# Designing a nanobody against guanylate kinase

The target is guanylate kinase from leotiomyceta: MASELPTDRRPLVISGPSGVGKGTLFKLLFQRHPDTFTLSVSHTTRGPRAGEQDGVDYHYVTKDAFRDLIAHDGFVEHAQFGDNLYGTSKKTIADQTAKGKVVVLDIEMEGVKQVQKSDMDARYVFVAPPSADELERRLRGRGTESEASIQKRLTQAKVELAYAETGVHDKVIINEDLETAYKELEDFVYKA

The starting nanobody, numbered sequentially along its chain: DVQLVESGGGVVQPGGSLRLSCVASGYPISRLSVGWYRQAPGKEREKVAHINILLVTTYADSAKGRFTISRDESKNTVYLQMNSLRPEDTAAYYCRATNLPTRESYWGQGTLVTVSS

Structure prediction before any mutation:
């Protein structure tokens, strides 16, 4: 079972509010199915931080190279955050798919909208918090973020849930209990 | 299975107030997106107010400023407080709950609100 390939091998787009735990969910998916799934490595124009590696954490490129990829329609989605650009490359997805992997895209709502408008056929999963109180508790957990930052992330989470309620995702998972949520993800991915 | 029972409807004069209740059984209301809908005779059913699992509320233009949707998890109930009622608010009012992960929706049987002098 753990080594079995899913019938549906289209890219898997996972989204959900900051702090909801979606990263932990797909890490378990990779860990329990180590030869089946891979994360799409994004392109970025920011420099690598200590401990990051090119081709592992990001594809680190210049702004000129990034804009050239935009001009040649090389991304399924891209966005600007601060002074830097981030994107999901069509080539990265194609290369990993050619290796027999189901590619996982960890992208935010605006990226999801772009992928949905593209010609890429994908499956969409939204990870939701179990309540407003729980999401706020998770976001406040380290006590290092400003109140303004927490409120911005809570506001964004509400926008993202409203988008999910329009029915655009193939599956919605409420992440209350990690193992239960993981089982729902696994069952969805392996569903024929 | 999820069941919804509305109550609180009745006859009231223009300018009056009513509070509608939608009591859920069989499932926690905190896990449901809940809307209030109304249908006047000869008209299409329309959404009036909605509250989601993150407590985001939305209102139809006709209800803004007069109606308030709220949730009481301890009673497994969603309310619609209707103030400054007008004759055009006369309708059967229904609650609808949606389980977002399963996409299943449930309707109550409705409660009648009549606003007349």
């Amino acid at each position: 079972m753990a080594s079995e390939l899913p019938t549906d091998r289209r890219p898997l787009v996972i989204s959900g509010p900051s702090g909801v735990g979606k990263g932990t969910l797909f890490k378990l998916l990779f860990q329990r199915h180590p030869d089946t799934f891979t994360l799409s490595v994004s392109h970025t124009t920011r420099g690598p931080r200590a401990g990051e590696q090119d081709g592992v954490d990001y594809h680190y490129v210049t702004k000129d190279a990034f804009r050239d990829l935009i001009a040649h329609d090389g991304f399924v989605e891209h966005a600007q955050f601060g002074d830097n650009l981030y994107g999901t490359s069509k080539k990265t997805i194609a290369d990993q798919t050619a290796k027999g992997k189901v590619v996982v895209l960890d992208i935010e709502m605006e990226g999801v909208k772009q992928v949905q408008k593209s010609d890429m056929d994908a499956r969409y999963v939204f990870v939701a918090p179990p309540s407003a109180d729980e999401l706020e508790r998770r976001l406040r957990g380290r006590g290092t973020e400003s109140e303004a930052s927490i409120q911005k992330r809570l506001t964004q989470a509400k926008v993202e849930l409203a988008y999910a309620e329009t029915g655009v995702h193939d599956k919605v998972i409420i992440n209350e209990d990690l193992e239960t949520a993981y089982k729902e993800l696994e069952d969805f991915v392996y569903k024929a | 299975d999820v069941q919804l029972v509305e109550s609180g409807g009745g006859v009231v004069q223009p300018g009056g107030s009513l509070r509608l209740s939608c009591v859920a059984s069989g499932y926690p209301i905190s896990r449901l997106s809940v809307g209030w809908y109304r249908q006047a005779p000869g008209k299409e059913r329309e959404k009036v107010a909605h509250i989601n699992i993150l407590l985001v509320t939305t209102y139809a233009d006709s209800a803004k400023g007069r109606f308030t949707i709220s949730r009481d998890e301890s009673k497994n109930t969603v309310y619609l407080q209707m103030n400054s009622l007008r004759p055009e608010d006369t309708a059967a009012y229904y609650c609808r709950a949606t389980n977002l992960p399963t996409r299943e929706s449930y309707w109550g049987q409705g409660t009648l609100v009549t606003v007349s002098s």

Every structure and binding outcome here is computed, and none is measured.

## The CDR loops and the target surface

Q: What happens when the nanobody takes L55D and V56T in CDR2, along with E104P in CDR3?

A: Predicted binding is far weaker, and the starting design stays. V56 rests against target K158, while L55 and E104 have no lasting contact. The variant cannot be placed reliably on the target. Proline restricts the backbone and could reshape CDR3, but this variant alone cannot single out a cause.

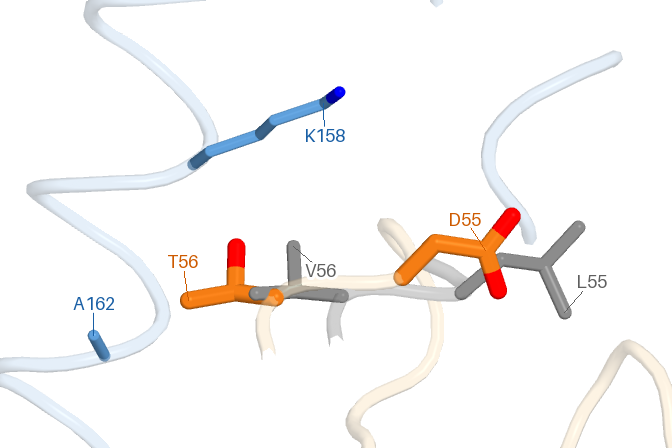
V56T and L55D near target K158 and A162, with old side chains gray, new ones orange and target residues blue. Only one of the repeated predictions is pictured each time, with dashes for its possible hydrogen bonds; a bond that most other predictions lack is treated as absent in the text.

Q: How does the combination S30W, N52Y, L100F and P101V fare?

A: It ranks far worse, with no dependable binding mode. Nanobody N52 hydrogen-bonds to E165 on a target helix, L100 lies against target E165 and V172, and P101 meets the target strand at V172 and I174. The new aromatic rings may be too bulky for this arrangement.

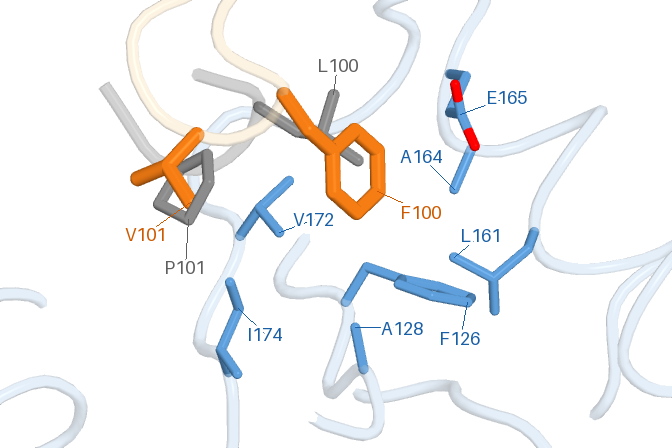
L100F and P101V beside target E165, V172 and I174.

Q: What about S30Y, I53T and L100R?

A: By the model, this variant is much less likely to bind, and its position is uncertain. Nanobody I53 normally meets target L161, and L100 covers target V172. A smaller, polar threonine and a charged arginine plausibly make poor partners for these hydrophobic residues, though S30Y may also contribute.

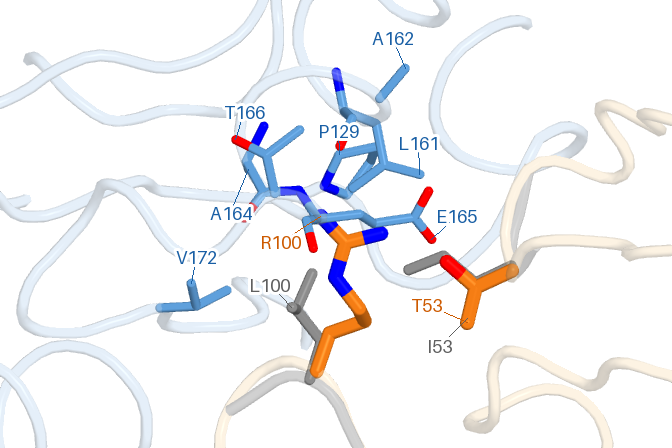
L100R and I53T, laid onto the earlier design's pose, near target L161, E165 and V172.

Q: What follows from S30Q, R31K and S33K in CDR1, with T98I in CDR3?

A: Predicted binding is improved, and all four mutations are carried forward. Where S33 offers target E165 a hydrogen bond, the longer, positive K33 lies along it and forms a salt bridge. K31 keeps arginine's salt bridge to target E176, Q30 only grazes target P130, as serine does, and I98 has no stable contact. The new charge pair is an attractive explanation, but it is not tested alone.

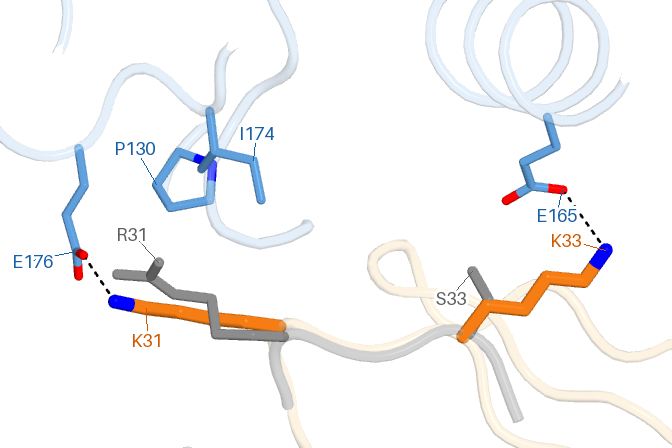
R31K and S33K with target E165 and E176.

## CDR2 at the helix, CDR3 at the strand

Q: On this new background, what do N52S, L54I and P101K do?

A: They are expected to reduce affinity sharply, and no convincing complex emerges. In the best design so far, L54 nestles among target P129, S131, A132, A157, K158 and L161. Isoleucine branches closer to the backbone and may fit that pocket poorly. Serine may also fall short of target E165, while lysine brings charge to a hydrophobic stretch of strand.

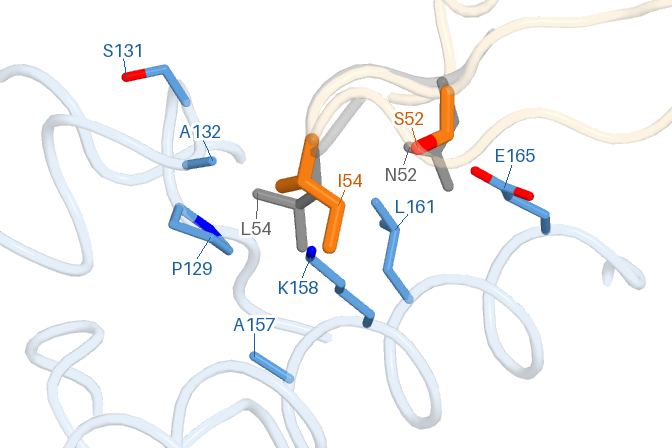
L54I and N52S, overlaid on the earlier pose, with target P129, A132, L161 and E165.

Q: Suppose the mutations are I53F and R103K. What then?

A: The variant ranks far worse and finds no settled orientation. Both swaps preserve broad chemistry but alter shape. A phenyl ring may crowd target L161, and lysine may not reproduce the hydrogen bond from nanobody R103 to the backbone of target H169.

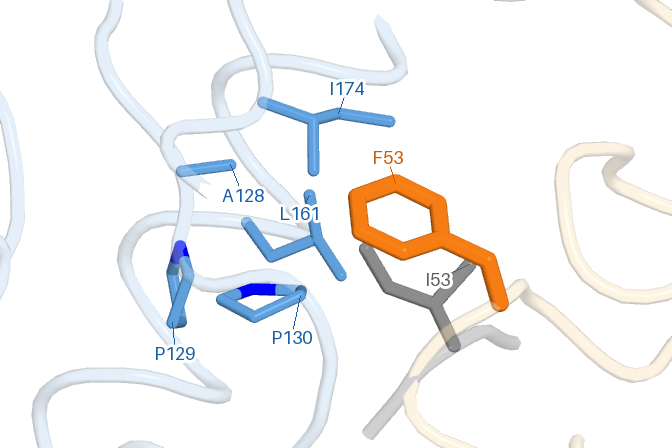
I53F near target P129, P130, L161 and I174.

Q: How do I53K and P101Y compare with the best design so far?

A: Predicted binding is greatly reduced. I53 and P101 supply compact nonpolar contacts to target L161 and to target V172 and I174, respectively. Charge at one site and bulk at the other could disrupt them, although the modelled complex is too uncertain to show it.

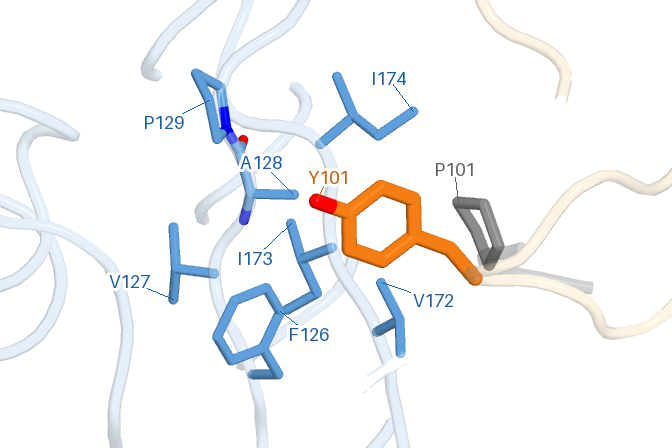
P101Y, placed on the earlier pose, beside target V172, I173 and I174.

Q: What is the effect of I53L, L100A, P101I and R103Q together?

A: Binding becomes much less likely in the model, which gives no trustworthy placement. Alanine removes most of the side chain that covers target E165 and V172, and glutamine may not reach the backbone of target H169. The other two mutations reshape nonpolar contacts, so the cause remains open.

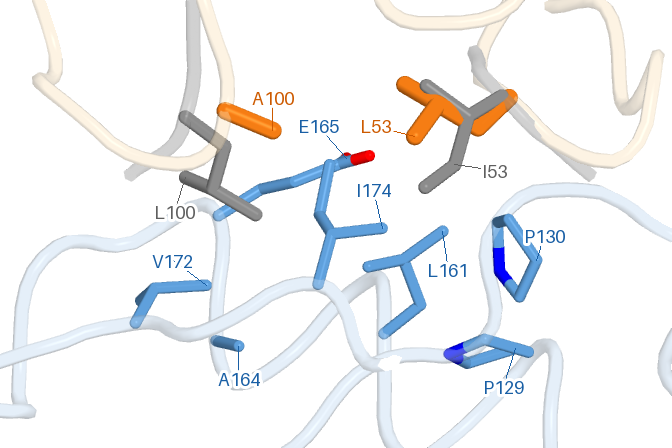
I53L and L100A, laid onto the earlier pose, near target L161, E165 and V172.

Q: What if K33S restores the original serine while I53R is introduced?

A: This pair ranks far worse, without a reliable bound structure. Serine cannot form the salt bridge to target E165, and arginine puts a long, charged side chain where isoleucine meets target L161. Either could be costly.

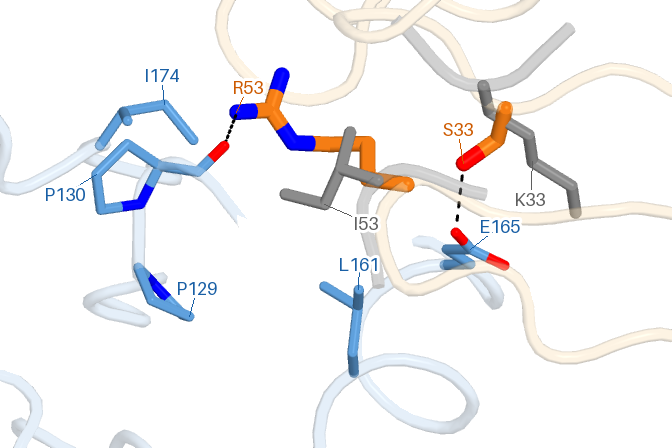
I53R and K33S with target L161 and E165.

## Around the CDR2 tip

Q: How does the nanobody respond to L54K, V56L and R103D?

A: Its predicted binding is much weaker, and its position is unresolved. Lysine would bring charge into the largely nonpolar pocket, close to target K158. Aspartate cannot act as a hydrogen-bond donor in the way arginine can, so the link to the backbone of target H169 is probably lost too.

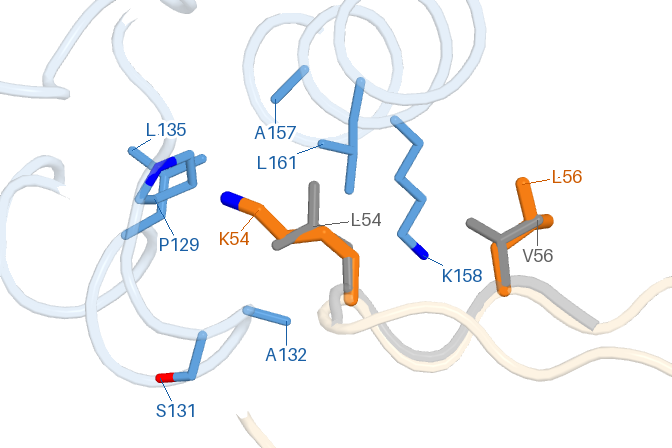
L54K and V56L, overlaid on the earlier pose, among target A132, A157, K158 and L161.

Q: And L54Y paired with R103V?

A: A large drop in affinity is expected, and again no clear binding mode appears. Tyrosine may be too large for the space leucine fills between target P129 and L161, while valine's side chain cannot hydrogen-bond to target H169.

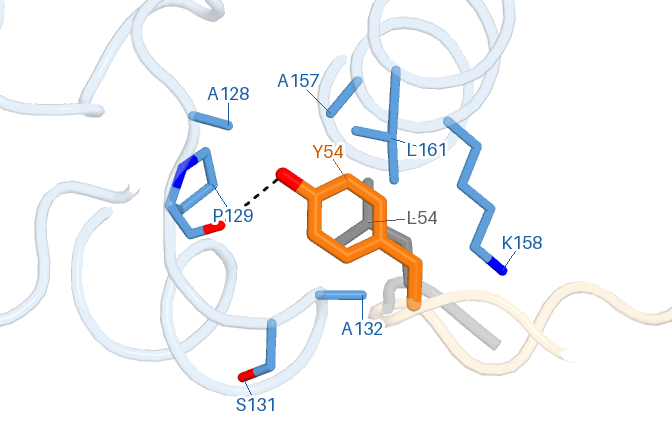
L54Y among target P129, A132, K158 and L161.

Q: What do L55D and V56T do without E104P?

A: They are expected to enhance affinity, and both join the best design so far. D55 brushes target A132, and T56 touches target K158 more lightly than valine does. These contacts do not explain the gain, though polar groups may suit the pocket's rim. The result casts suspicion on E104P in the first variant, but the backgrounds also differ.

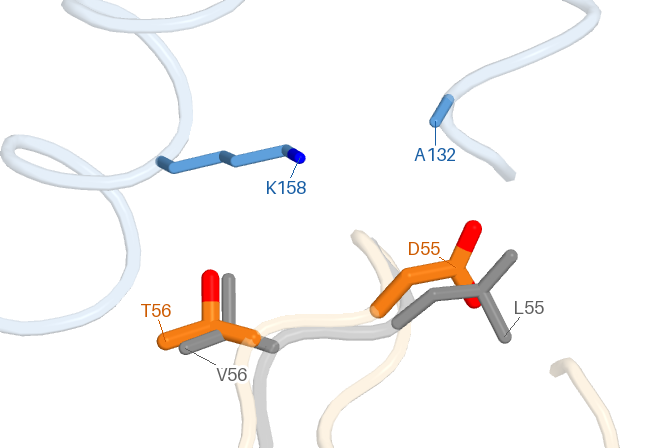
V56T and L55D beside target A132 and K158.

## CDR1, CDR3 and the neighbouring pocket

Q: What comes of P28S, T58E and P101Q, one mutation in each CDR?

A: The variant ranks better and becomes the best design so far. Just before this change, P101 contacts only target I174. Q101 extends along target V172, I173 and I174 and hydrogen-bonds to the I174 backbone, as an amide is well equipped to do. Nanobody Q30 also gains contact with target S131. Positions 28 and 58 have no persistent contacts before or after, but indirect effects remain possible.

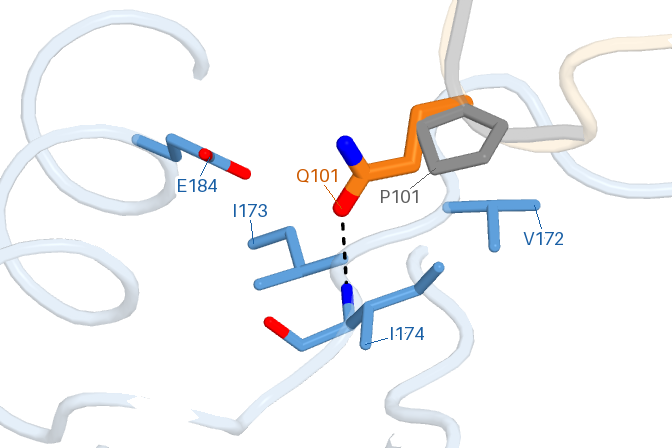
P101Q with target V172, I173, I174 and E184.

Q: Where do K33Y, T56Q, L100Y and Q101L lead?

A: Predicted binding is severely reduced, leaving no credible placement. Tyrosine at 33 lacks the charge to pair with target E165, and leucine at 101 lacks the amide that bonds to target I174. Y100 may also crowd the surface around target V172.

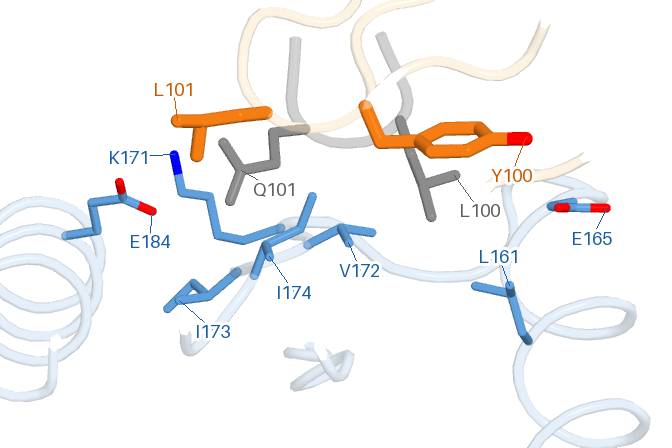
L100Y and Q101L, set on the earlier pose, near target E165, V172 and I174.

Q: What happens with L54F and D55E?

A: The variant ranks far worse, although it can still be placed on the target. F54 touches the same pocket residues as leucine, while E55 loses the faint contact with target A132. Elsewhere, nanobody Q30 loses its contact with target S131, and N52 its contact with target L161. Perhaps the larger ring shifts the nanobody: touching the same residues need not mean fitting equally well.

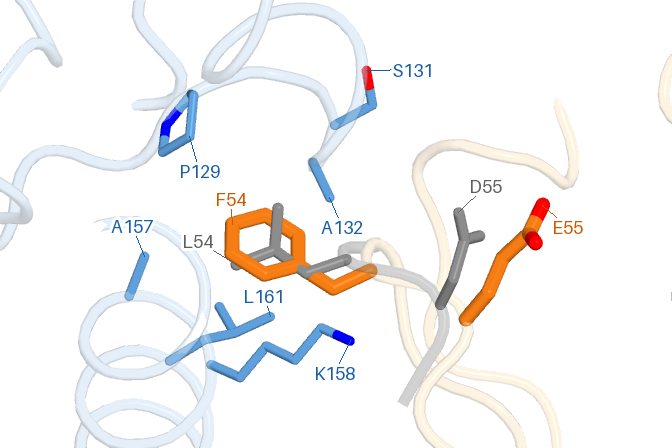
L54F and D55E among target S131, A132, K158 and L161.

Q: What if Q30S, K31R, K33S and Q101P return four positions to their starting residues?

A: By the model, binding is much less likely. R31 keeps the salt bridge to target E176, but S33 offers target E165 only a hydrogen bond, S30 loses target S131, and P101 retains only a nonpolar contact with target I174. New contacts from nanobody H50 to target E165 and from I53 to target I174 evidently do not compensate.

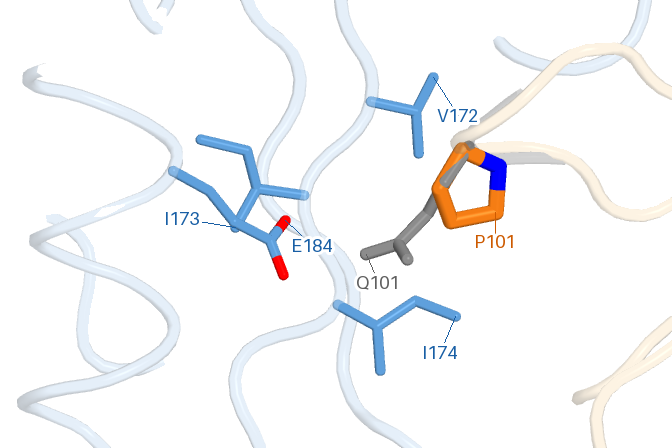
Q101P beside target V172, I173 and I174.

Q: How do K33N and L54A fare?

A: Predicted binding is far weaker, with no well-defined complex. Neutral asparagine cannot form a salt bridge to target E165, and alanine would leave much of the pocket beside target L161 empty. Their separate costs are unknown.

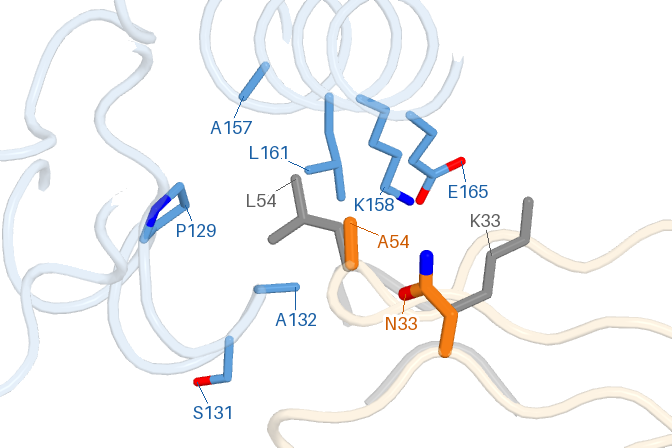
L54A and K33N, laid onto the earlier pose, with target P129, A132, L161 and E165.

Q: What do K31R and Q101P do on their own?

A: Predicted binding is essentially unchanged, so the best design so far stays. R31 keeps the salt bridge to target E176, adds contacts with target P130 and I174, and hydrogen-bonds to the P130 backbone. P101 meets target V172 and I174 without glutamine's hydrogen bond. These changes may offset each other, or both may matter little. Since adding Q30S and K33S to this pair ranks far worse, Q30, K33 or both appear important, with the K33 salt bridge the likelier reason.

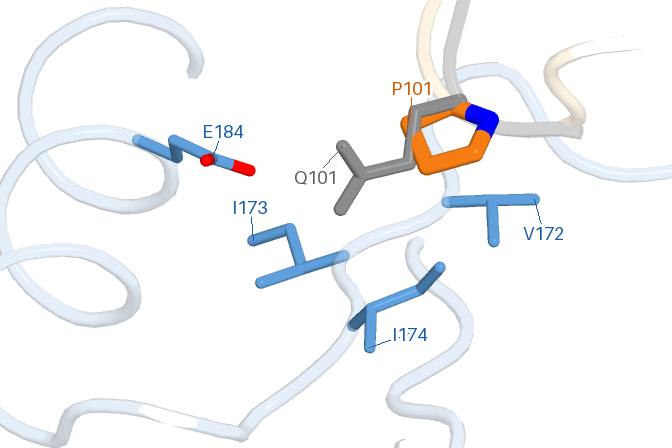
Q101P with target V172, I173, I174 and E184.

## The whole interface

The overall best design carries P28S, S30Q, R31K, S33K, L55D, V56T, T58E, T98I and P101Q. It ranks far better than the start, and its interface is predicted with moderate confidence.

Its sequence is: DVQLVESGGGVVQPGGSLRLSCVASGYSIQKLKVGWYRQAPGKEREKVAHINILDTTEYADSAKGRFTISRDESKNTVYLQMNSLRPEDTAAYYCRAINLQTRESYWGQGTLVTVSS

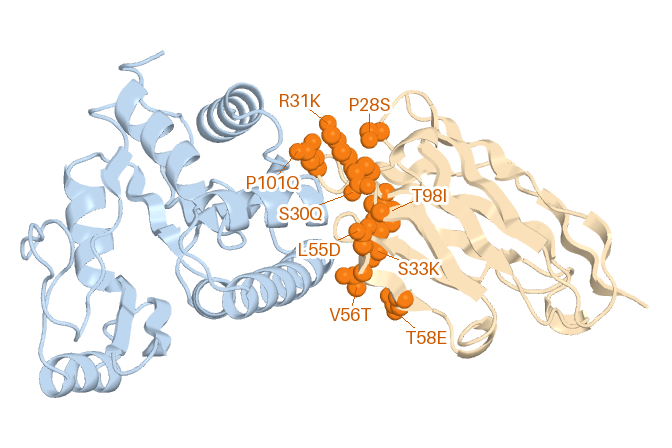
The final complex, with the target pale blue, the nanobody pale orange and side chains that differ from the start as orange spheres.

The predictions favor positive side chains in CDR1 facing the target's glutamates: lysine at 33 for E165, and lysine or arginine at 31 for E176. Alongside them, Q30 meets target S131. In CDR2, they favor N52 bonding to target E165, I53 against target L161 and L54 in the adjoining pocket, with polar D55 and T56 at the rim. In CDR3, they favor L100 over target E165 and V172, glutamine at 101 along the strand (or proline, when paired with R31), and R103 reaching the backbone of target H169.

They disfavor removing the charge at 33, placing aromatic or charged residues at 53, 54, 100 or 101, shrinking the leucines at 54 and 100, and replacing N52 or R103. Each of these warnings comes from mutations made in combination, so it is firmer for the pattern than for any single residue.